# Minibinder variants against signal peptidase I from the SAR202 cluster

The binder covers a largely aromatic and aliphatic surface of signal peptidase I from the SAR202 cluster, formed by strands and loops from near both ends of the target sequence. It is a 63-residue minibinder that lays two helices across this patch. All structures described here, like every gain, loss and unchanged result, are computed estimates rather than measurements.

Target sequence: MGYWMRVRNRSMEPTLSHNDMIFAKKWEPDDILMRDEIVVLRLSDEFGGLSVKRVVALPGDHVNVESGTVRLNGQPLDDKYLSGLPKTRGLERLDCIVPVSHTFVLGDYRNYHHTIDSRKYGPIAFSKITGIVILRLWPFKIWRKHR

Starting binder: MTERERKLANVEKHGRQFNARMKAFLKAEGNLSPGELARQIAEMRKDFEALREAVREAFGLDN

Computed backbone of the complex, before any changes:
């Protein structure tokens, strides 16, 4: 079960651009969330309430930020999808363990000044997830290896 | 190949077909007569409908 939607901001650049058409699988209570998946979230009210973000950390993970460097469980965050982008902004220091039923999410465009993600809210409850992004229509891309 | 794997492969096949059609359309767009433009839009719509059906079969929904 799933739905089509348009991406409404630049927070996931270069992975997803404004106005990209994407298909998301509807989030089910028994779904298993995986790192590096792209999720649709109902956070407060930007652009009709839906946001698209990348799962950086899962329950039990340690997220540490120091001088713009994001570390996951002691290791610098893998930035293969961030090649050529600036370092993460708006988060000078952080040290947290992701609670049960929560995820730590970031936009891929790490210095995008309008981003509303875990930099503002901390870990996000799974109850805010509405979908898992499966594909982008144009240029076509499918993320099936994550599912 | 499992049924799930076959359905996902079919989504990827139709996605690549739509992508190729769109690329060709964008390359030619400025040089098309009104009739050729209408024909190519119809072909793109047909390819998109096939992709939507493949997505429906793989995930149980369309929009």
């Amino acid at each position: 079960m799933g739905y089509w939607m348009r991406v409404r901001n630049r927070s996931m650049e270069p992975t997803l651009s404004h106005n990209d058409m994407i298909f998301a699988k509807k989030w089910e209570p028994d779904d298993i969330l995986m790192r590096d998946e792209i999720v649709v979230l109902r956070l407060s009210d930007e652009f009709g309430g839906l946001s698209v973000k990348r799962v950086v950390a899962l329950p039990g993970d340690h997220v540490n930020v120091e001088s713009g460097t994001v570390r996951l469980n002691g290791q610098p965050l893998d930035d293969k999808y961030l090649s050529g982008l600036p370092k993460t902004r708006g988060l000078e220091r952080l040290d947290c363990i992701v609670p049960v039923s929560h995820t730590f999410v970031l936009g891929d465009y790490r210095n995008y000044h309008h981003t509303i993600d875990s930099r503002k809210y901390g870990p996000i409850a799974f109850s805010k997830i509405t979908g898992i992004v499966i594909l982008r229509l144009w240029p076509f891309k499918i993320w099936r290896k994550h599912r | 190949m499992t049924e799930r794997e076959r359905k996902l492969a079919n989504v990827e096949k139709h996605g690549r077909q739509f992508n190729a059609r769109m690329k060709a359309f964008l390359k030619a767009e400025g040089n098309l007569s009104p009739g050729e433009l209408a024909r190519q839009i119809a072909e793109m719509r047909k390819d998109f409908e096939a992709l939507r059906e493949a997505v429906r079969e793989a995930f149980g929904l369309d929009n």

At the start, binder helix 1 runs along the target's C-terminal segment, placing E12 against target I142, F18 against L137, and N19, M22 and L26 around W138. On helix 2, F48 meets target L137, V55 meets W4 and F23, and F59 meets F23 and I134. Mutations always refer to the binder, and each variant is compared with its parent, the best design up to that point.

1. L61P ranks higher than the starting design. In the loop after helix 2, the leucine only grazes target M1 and G2, whereas the proline rests against M1. Proline restricts the backbone, which may hold the binder's tail in a shape that suits the target's N-terminus. L61P is carried forward.

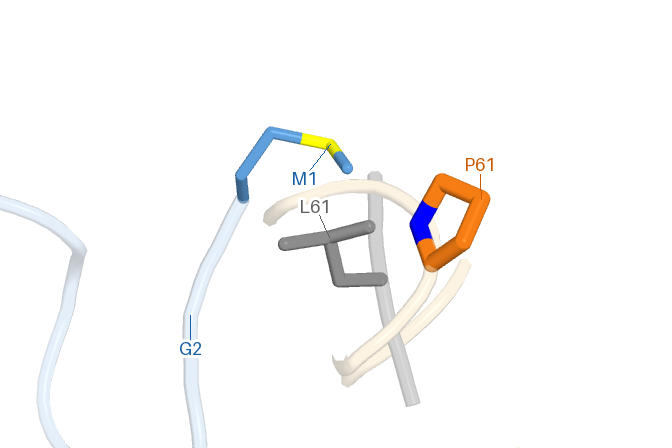
L61P beside target M1 and G2, with the old side chain in gray, the new one in orange and target residues in blue. The close-ups each come from a single predicted structure, whose polar contacts are dashed; some don't hold up in repeat predictions, and the text doesn't count them.

2. With L51K/F59L, computed binding goes down sharply. Both positions are on helix 2: L51 lightly touches target W4 and L137, while F59 lies against target F23, K25 and I134 and shares a backbone hydrogen bond with M1. The variant cannot be placed reliably on the target. A charge beside nonpolar groups and the loss of an aromatic ring are both plausible causes, and neither mutation is kept.

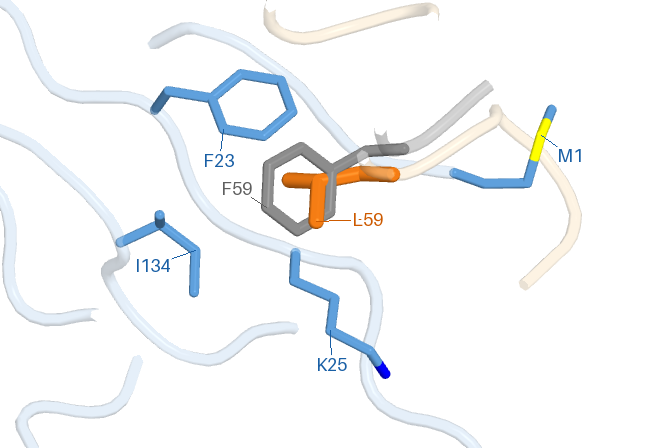
F59L, overlaid on the parent's pose, with target M1, F23, K25 and I134.

3. F18D ranks far worse and is dropped. The parent's phenylalanine on helix 1 covers target L137, and with aspartate there the model finds no dependable binding arrangement. A short carboxylate probably cannot replace that nonpolar contact, and it is costly to strip of water beside a leucine.

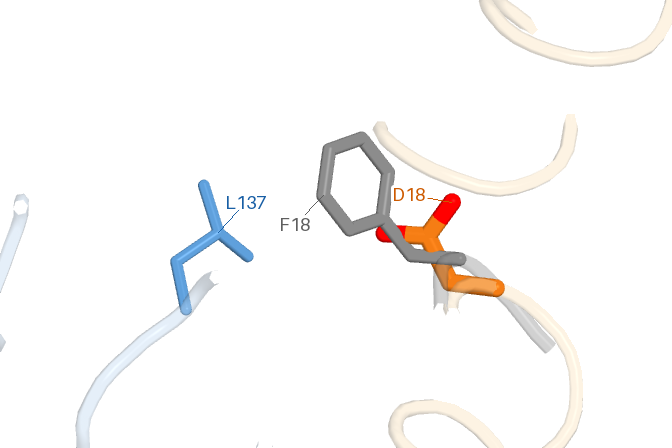
F18D next to target L137.

4. F59I is computed to be strongly unfavorable, so the parent stands. The ring that spans target F23, K25 and I134 is gone, and the binder's placement becomes uncertain. Because isoleucine is also hydrophobic, this single mutation suggests that the site needs the reach or flat shape of an aromatic side chain.

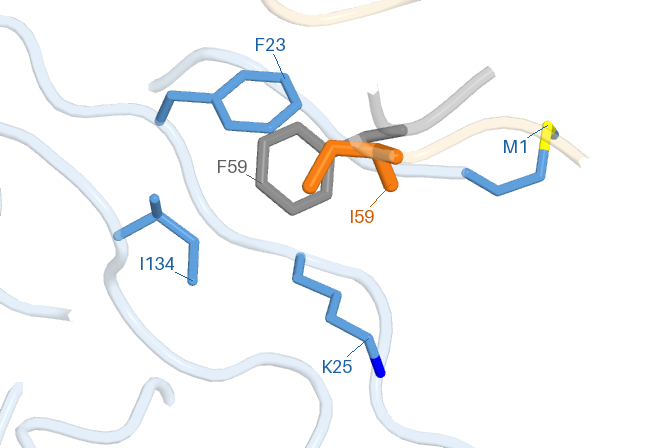
F59I among target M1, F23, K25 and I134.

5. The modelled interface deteriorates greatly with V11F/F18Y. On the parent's helix 1, V11 just reaches target L135, F140 and I142, and F18 sits on L137. The variant yields no trustworthy complex and is discarded. A ring at position 11 could crowd the target, or the new hydroxyl at 18 could be poorly accommodated, and this pair alone cannot distinguish the two.

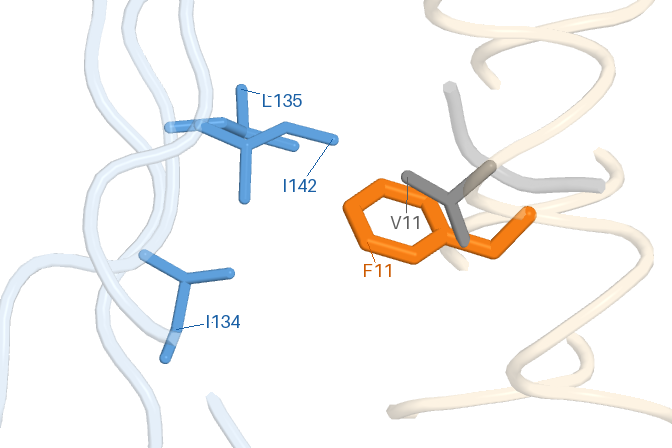
V11F near target I134, L135 and I142.

6. F18Y/M22K ranks better and becomes the parent. Both helix 1 positions keep their partners, with Y18 on target L137 and K22 on W138. Lysine can lay its aliphatic stem along a tryptophan and bring its charge near the ring, but the contacts do not reveal which mutation supplies the gain. Tyrosine is acceptable here, which casts suspicion on V11F in variant 5.

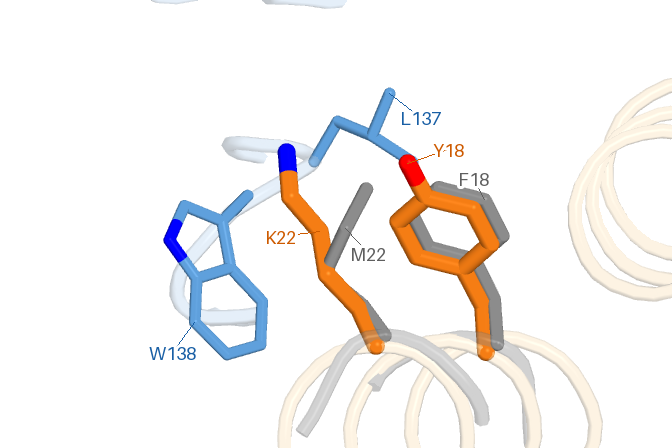
F18Y/M22K with target L137 and W138.

7. N19S/F59Y leaves computed binding about level. S19 still touches target W138 and F140 but lacks the asparagine's hydrogen bond to the F140 backbone. Y59 retains target M1, F23 and I134, loses K25, and adds a hydrogen bond to the backbone of R147. Elsewhere, binder E12 comes away from target I142. These changes may offset one another or may each matter little, and the parent is retained.

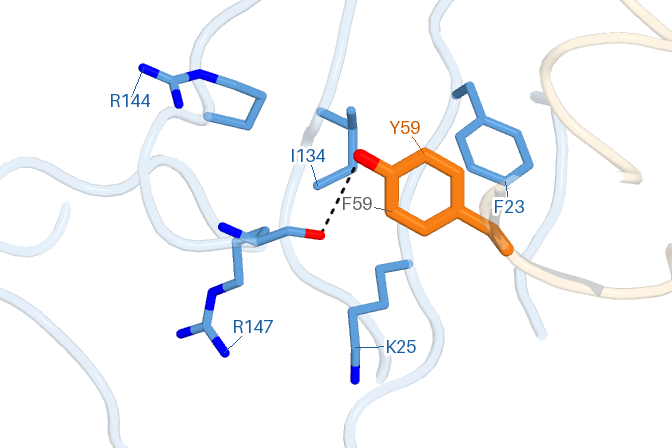
F59Y with target F23, K25, I134, R144 and R147.

8. E5D/K22E ranks far lower and is set aside. E5, early in helix 1, has no persistent target partner, while K22 lies against target W138. No credible bound structure emerges. K22E is the likelier cause, since methionine and lysine both offer a long, flexible chain to the tryptophan, whereas glutamate brings negative charge toward its electron-rich ring. Aspartate at 5 could also weaken the helix.

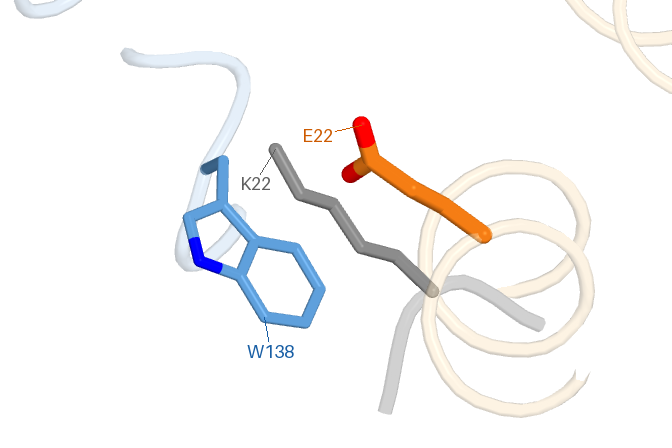
K22E beside target W138.

9. Computed binding drops steeply for G15V/L26W. In the parent's helix 1, G15 makes a glancing contact with target F140, and L26 leans on W138. Both mutations add bulk where there may be little room, and valine is also a modest helix former. With no reliable model of this complex, the cause stays open, and neither is adopted.

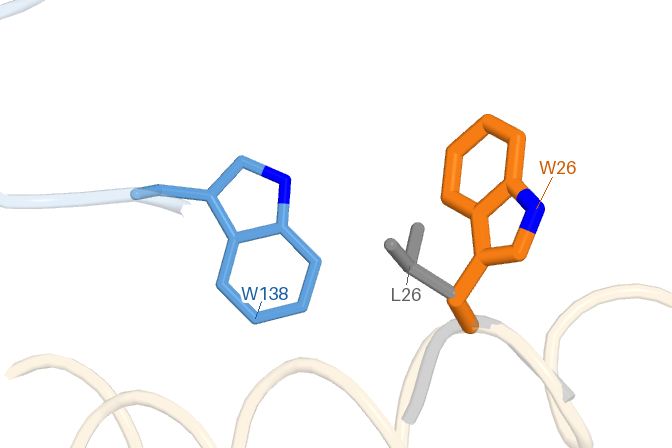
L26W, superimposed on the parent's pose, with target W138.

10. Y18D/K23W/F59H is computed to be highly unfavorable. It alters three contacts at once: binder Y18 on target L137, K23 on W138, and F59 on F23, K25 and I134. The binder no longer settles into a clear position. Aspartate at 18 is damaging alone in variant 3 and may be enough here, so little can be concluded about the other two. The parent is unchanged.

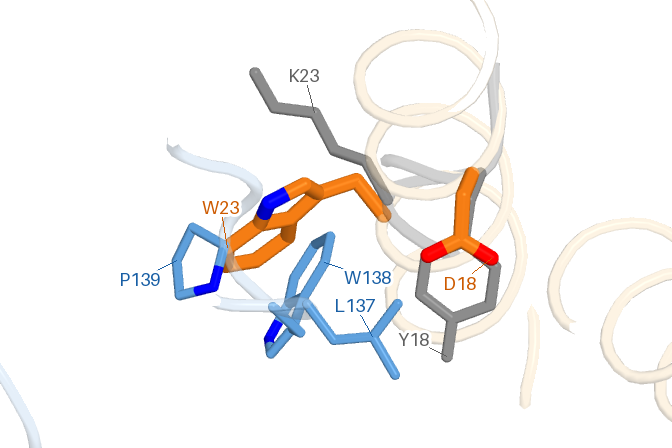
K23W and Y18D, overlaid on the parent's pose, with target L137, W138 and P139.

11. N19S alone ranks about the same as the parent. Serine stays against target W138 but gives up both the packing with F140 and the hydrogen bond to its backbone. Those interactions therefore appear to add little, and by comparison F59Y also looks close to neutral in variant 7. N19 remains.

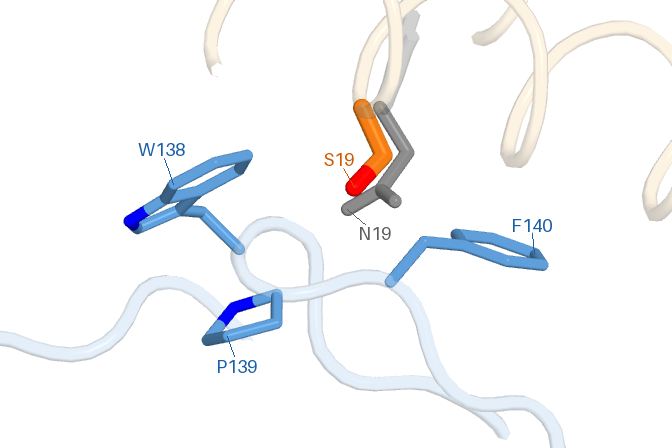
N19S with target W138, P139 and F140.

12. The modelled interface improves with V11I/E12I/F59Y, and all three are carried forward. I11 remains at the fringe of target L135, F140 and I142, and I12 takes over the glutamate's contact with I142. Y59 keeps the packing against target F23, K25 and I134 and the backbone bond to M1. Pairing two isoleucines is an attractive explanation, because it replaces a charged group at a nonpolar contact, but no variant isolates E12I.

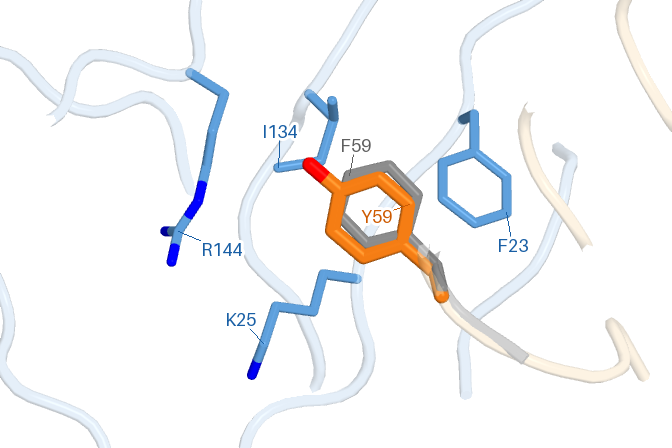
F59Y beside target F23, K25, I134 and R144.

13. K23F/Y59E/D62N ranks much worse and is not kept. In the parent, K23 lies on target W138, Y59 fills the site at F23 and I134, and D62 in the tail both touches and hydrogen bonds to target W4. The variant has no well-defined bound position. Replacing the ring at 59 with a carboxylate is the most evident liability, in line with variant 4, though the other mutations may contribute.

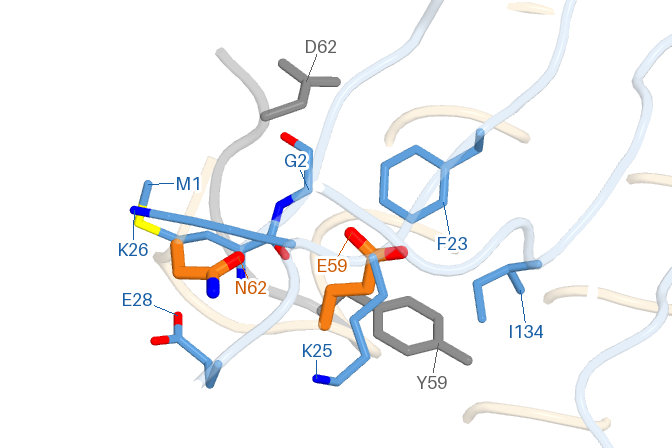
Y59E and D62N, laid over the parent's pose, with target M1, G2, F23, K25, K26, E28 and I134.

14. Computed binding goes up with K23T/A58K, which becomes the parent. T23 forms a hydrogen bond to target W138 in place of the lysine's packing, while position 58 on helix 2 has no lasting target contact before or after. The tail also engages further: binder P61 gains a backbone hydrogen bond with target G2, and N63 rests on Y3 and bonds to the backbone of W4. The benefit could come from the threonine's bond, an indirect effect on the tail, or both.

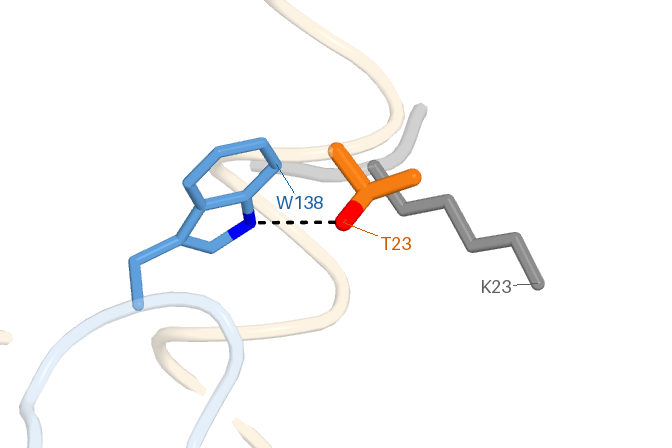
K23T next to target W138.

15. For I11F/Y59F/N63L, the modelled interface deteriorates severely, and the parent stays. The binder cannot be positioned with confidence. Phenylalanine at 59 serves well in earlier parents, making it the weakest suspect. Phenylalanine at 11 echoes variant 5 and may be too large beside target L135, F140 and I142, while leucine at 63 has no polar side chain to offer the backbone of target W4.

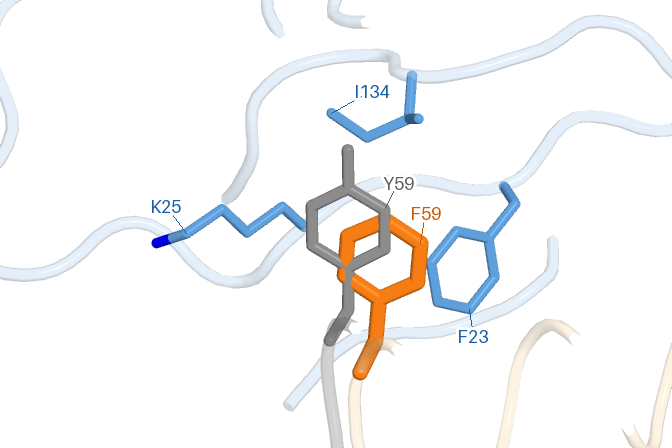
Y59F with target F23, K25 and I134.

16. I12E/Y18F ranks far lower and is rejected. E12 still meets target I142 and F18 still meets L137, but the binder shifts. Its N19 stops packing against target F140, T23 loses the hydrogen bond to W138, and L26 leaves that ring. Both mutations restore starting residues, so their cost seems to depend on the surrounding sequence. In this parent, I12, Y18 or both probably help keep helix 1 aligned.

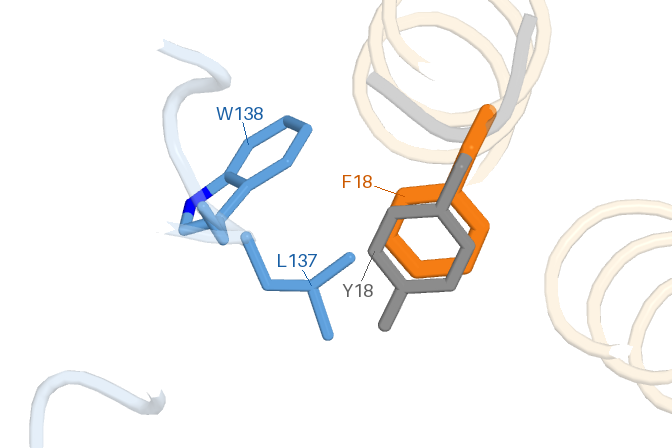
Y18F with target L137 and W138.

The best design is variant 14, which carries V11I/E12I/F18Y/M22K/K23T/A58K/F59Y/L61P. It ranks far higher than the starting binder, and its interface is predicted with confidence.

Final binder: MTERERKLANIIKHGRQYNARKTAFLKAEGNLSPGELARQIAEMRKDFEALREAVREKYGPDN

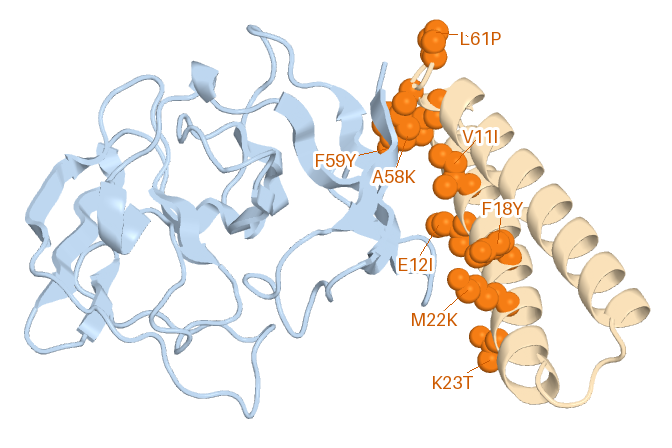
The whole final complex, with the target in pale blue, the binder in pale orange and side chains that differ from the start as orange spheres.

Against this target, the predictions favor an aromatic residue at binder position 18, over target L137, and another at 59, against target F23, K25 and I134. The best design has tyrosine at both, although phenylalanine appears comparable at 59. Around target W138, the favored arrangement is lysine at 22, a hydrogen-bonding threonine at 23 and leucine at 26, with asparagine or serine tolerated at 19. Isoleucines at 11 and 12 suit the surface near target I142. The choices at 11, 12, 22 and 23 rest on combined mutations.

The favored models also cover target W4 with binder F48, L51, R52 and V55, and fasten the tail to the target's N-terminus through proline at 61 and the polar D62 and N63. The predictions argue most directly against aspartate at 18 and against giving up the ring at 59. Less certainly, they disfavor phenylalanine at 11, glutamate at 22, lysine at 51 and extra bulk at 15, 23 or 26.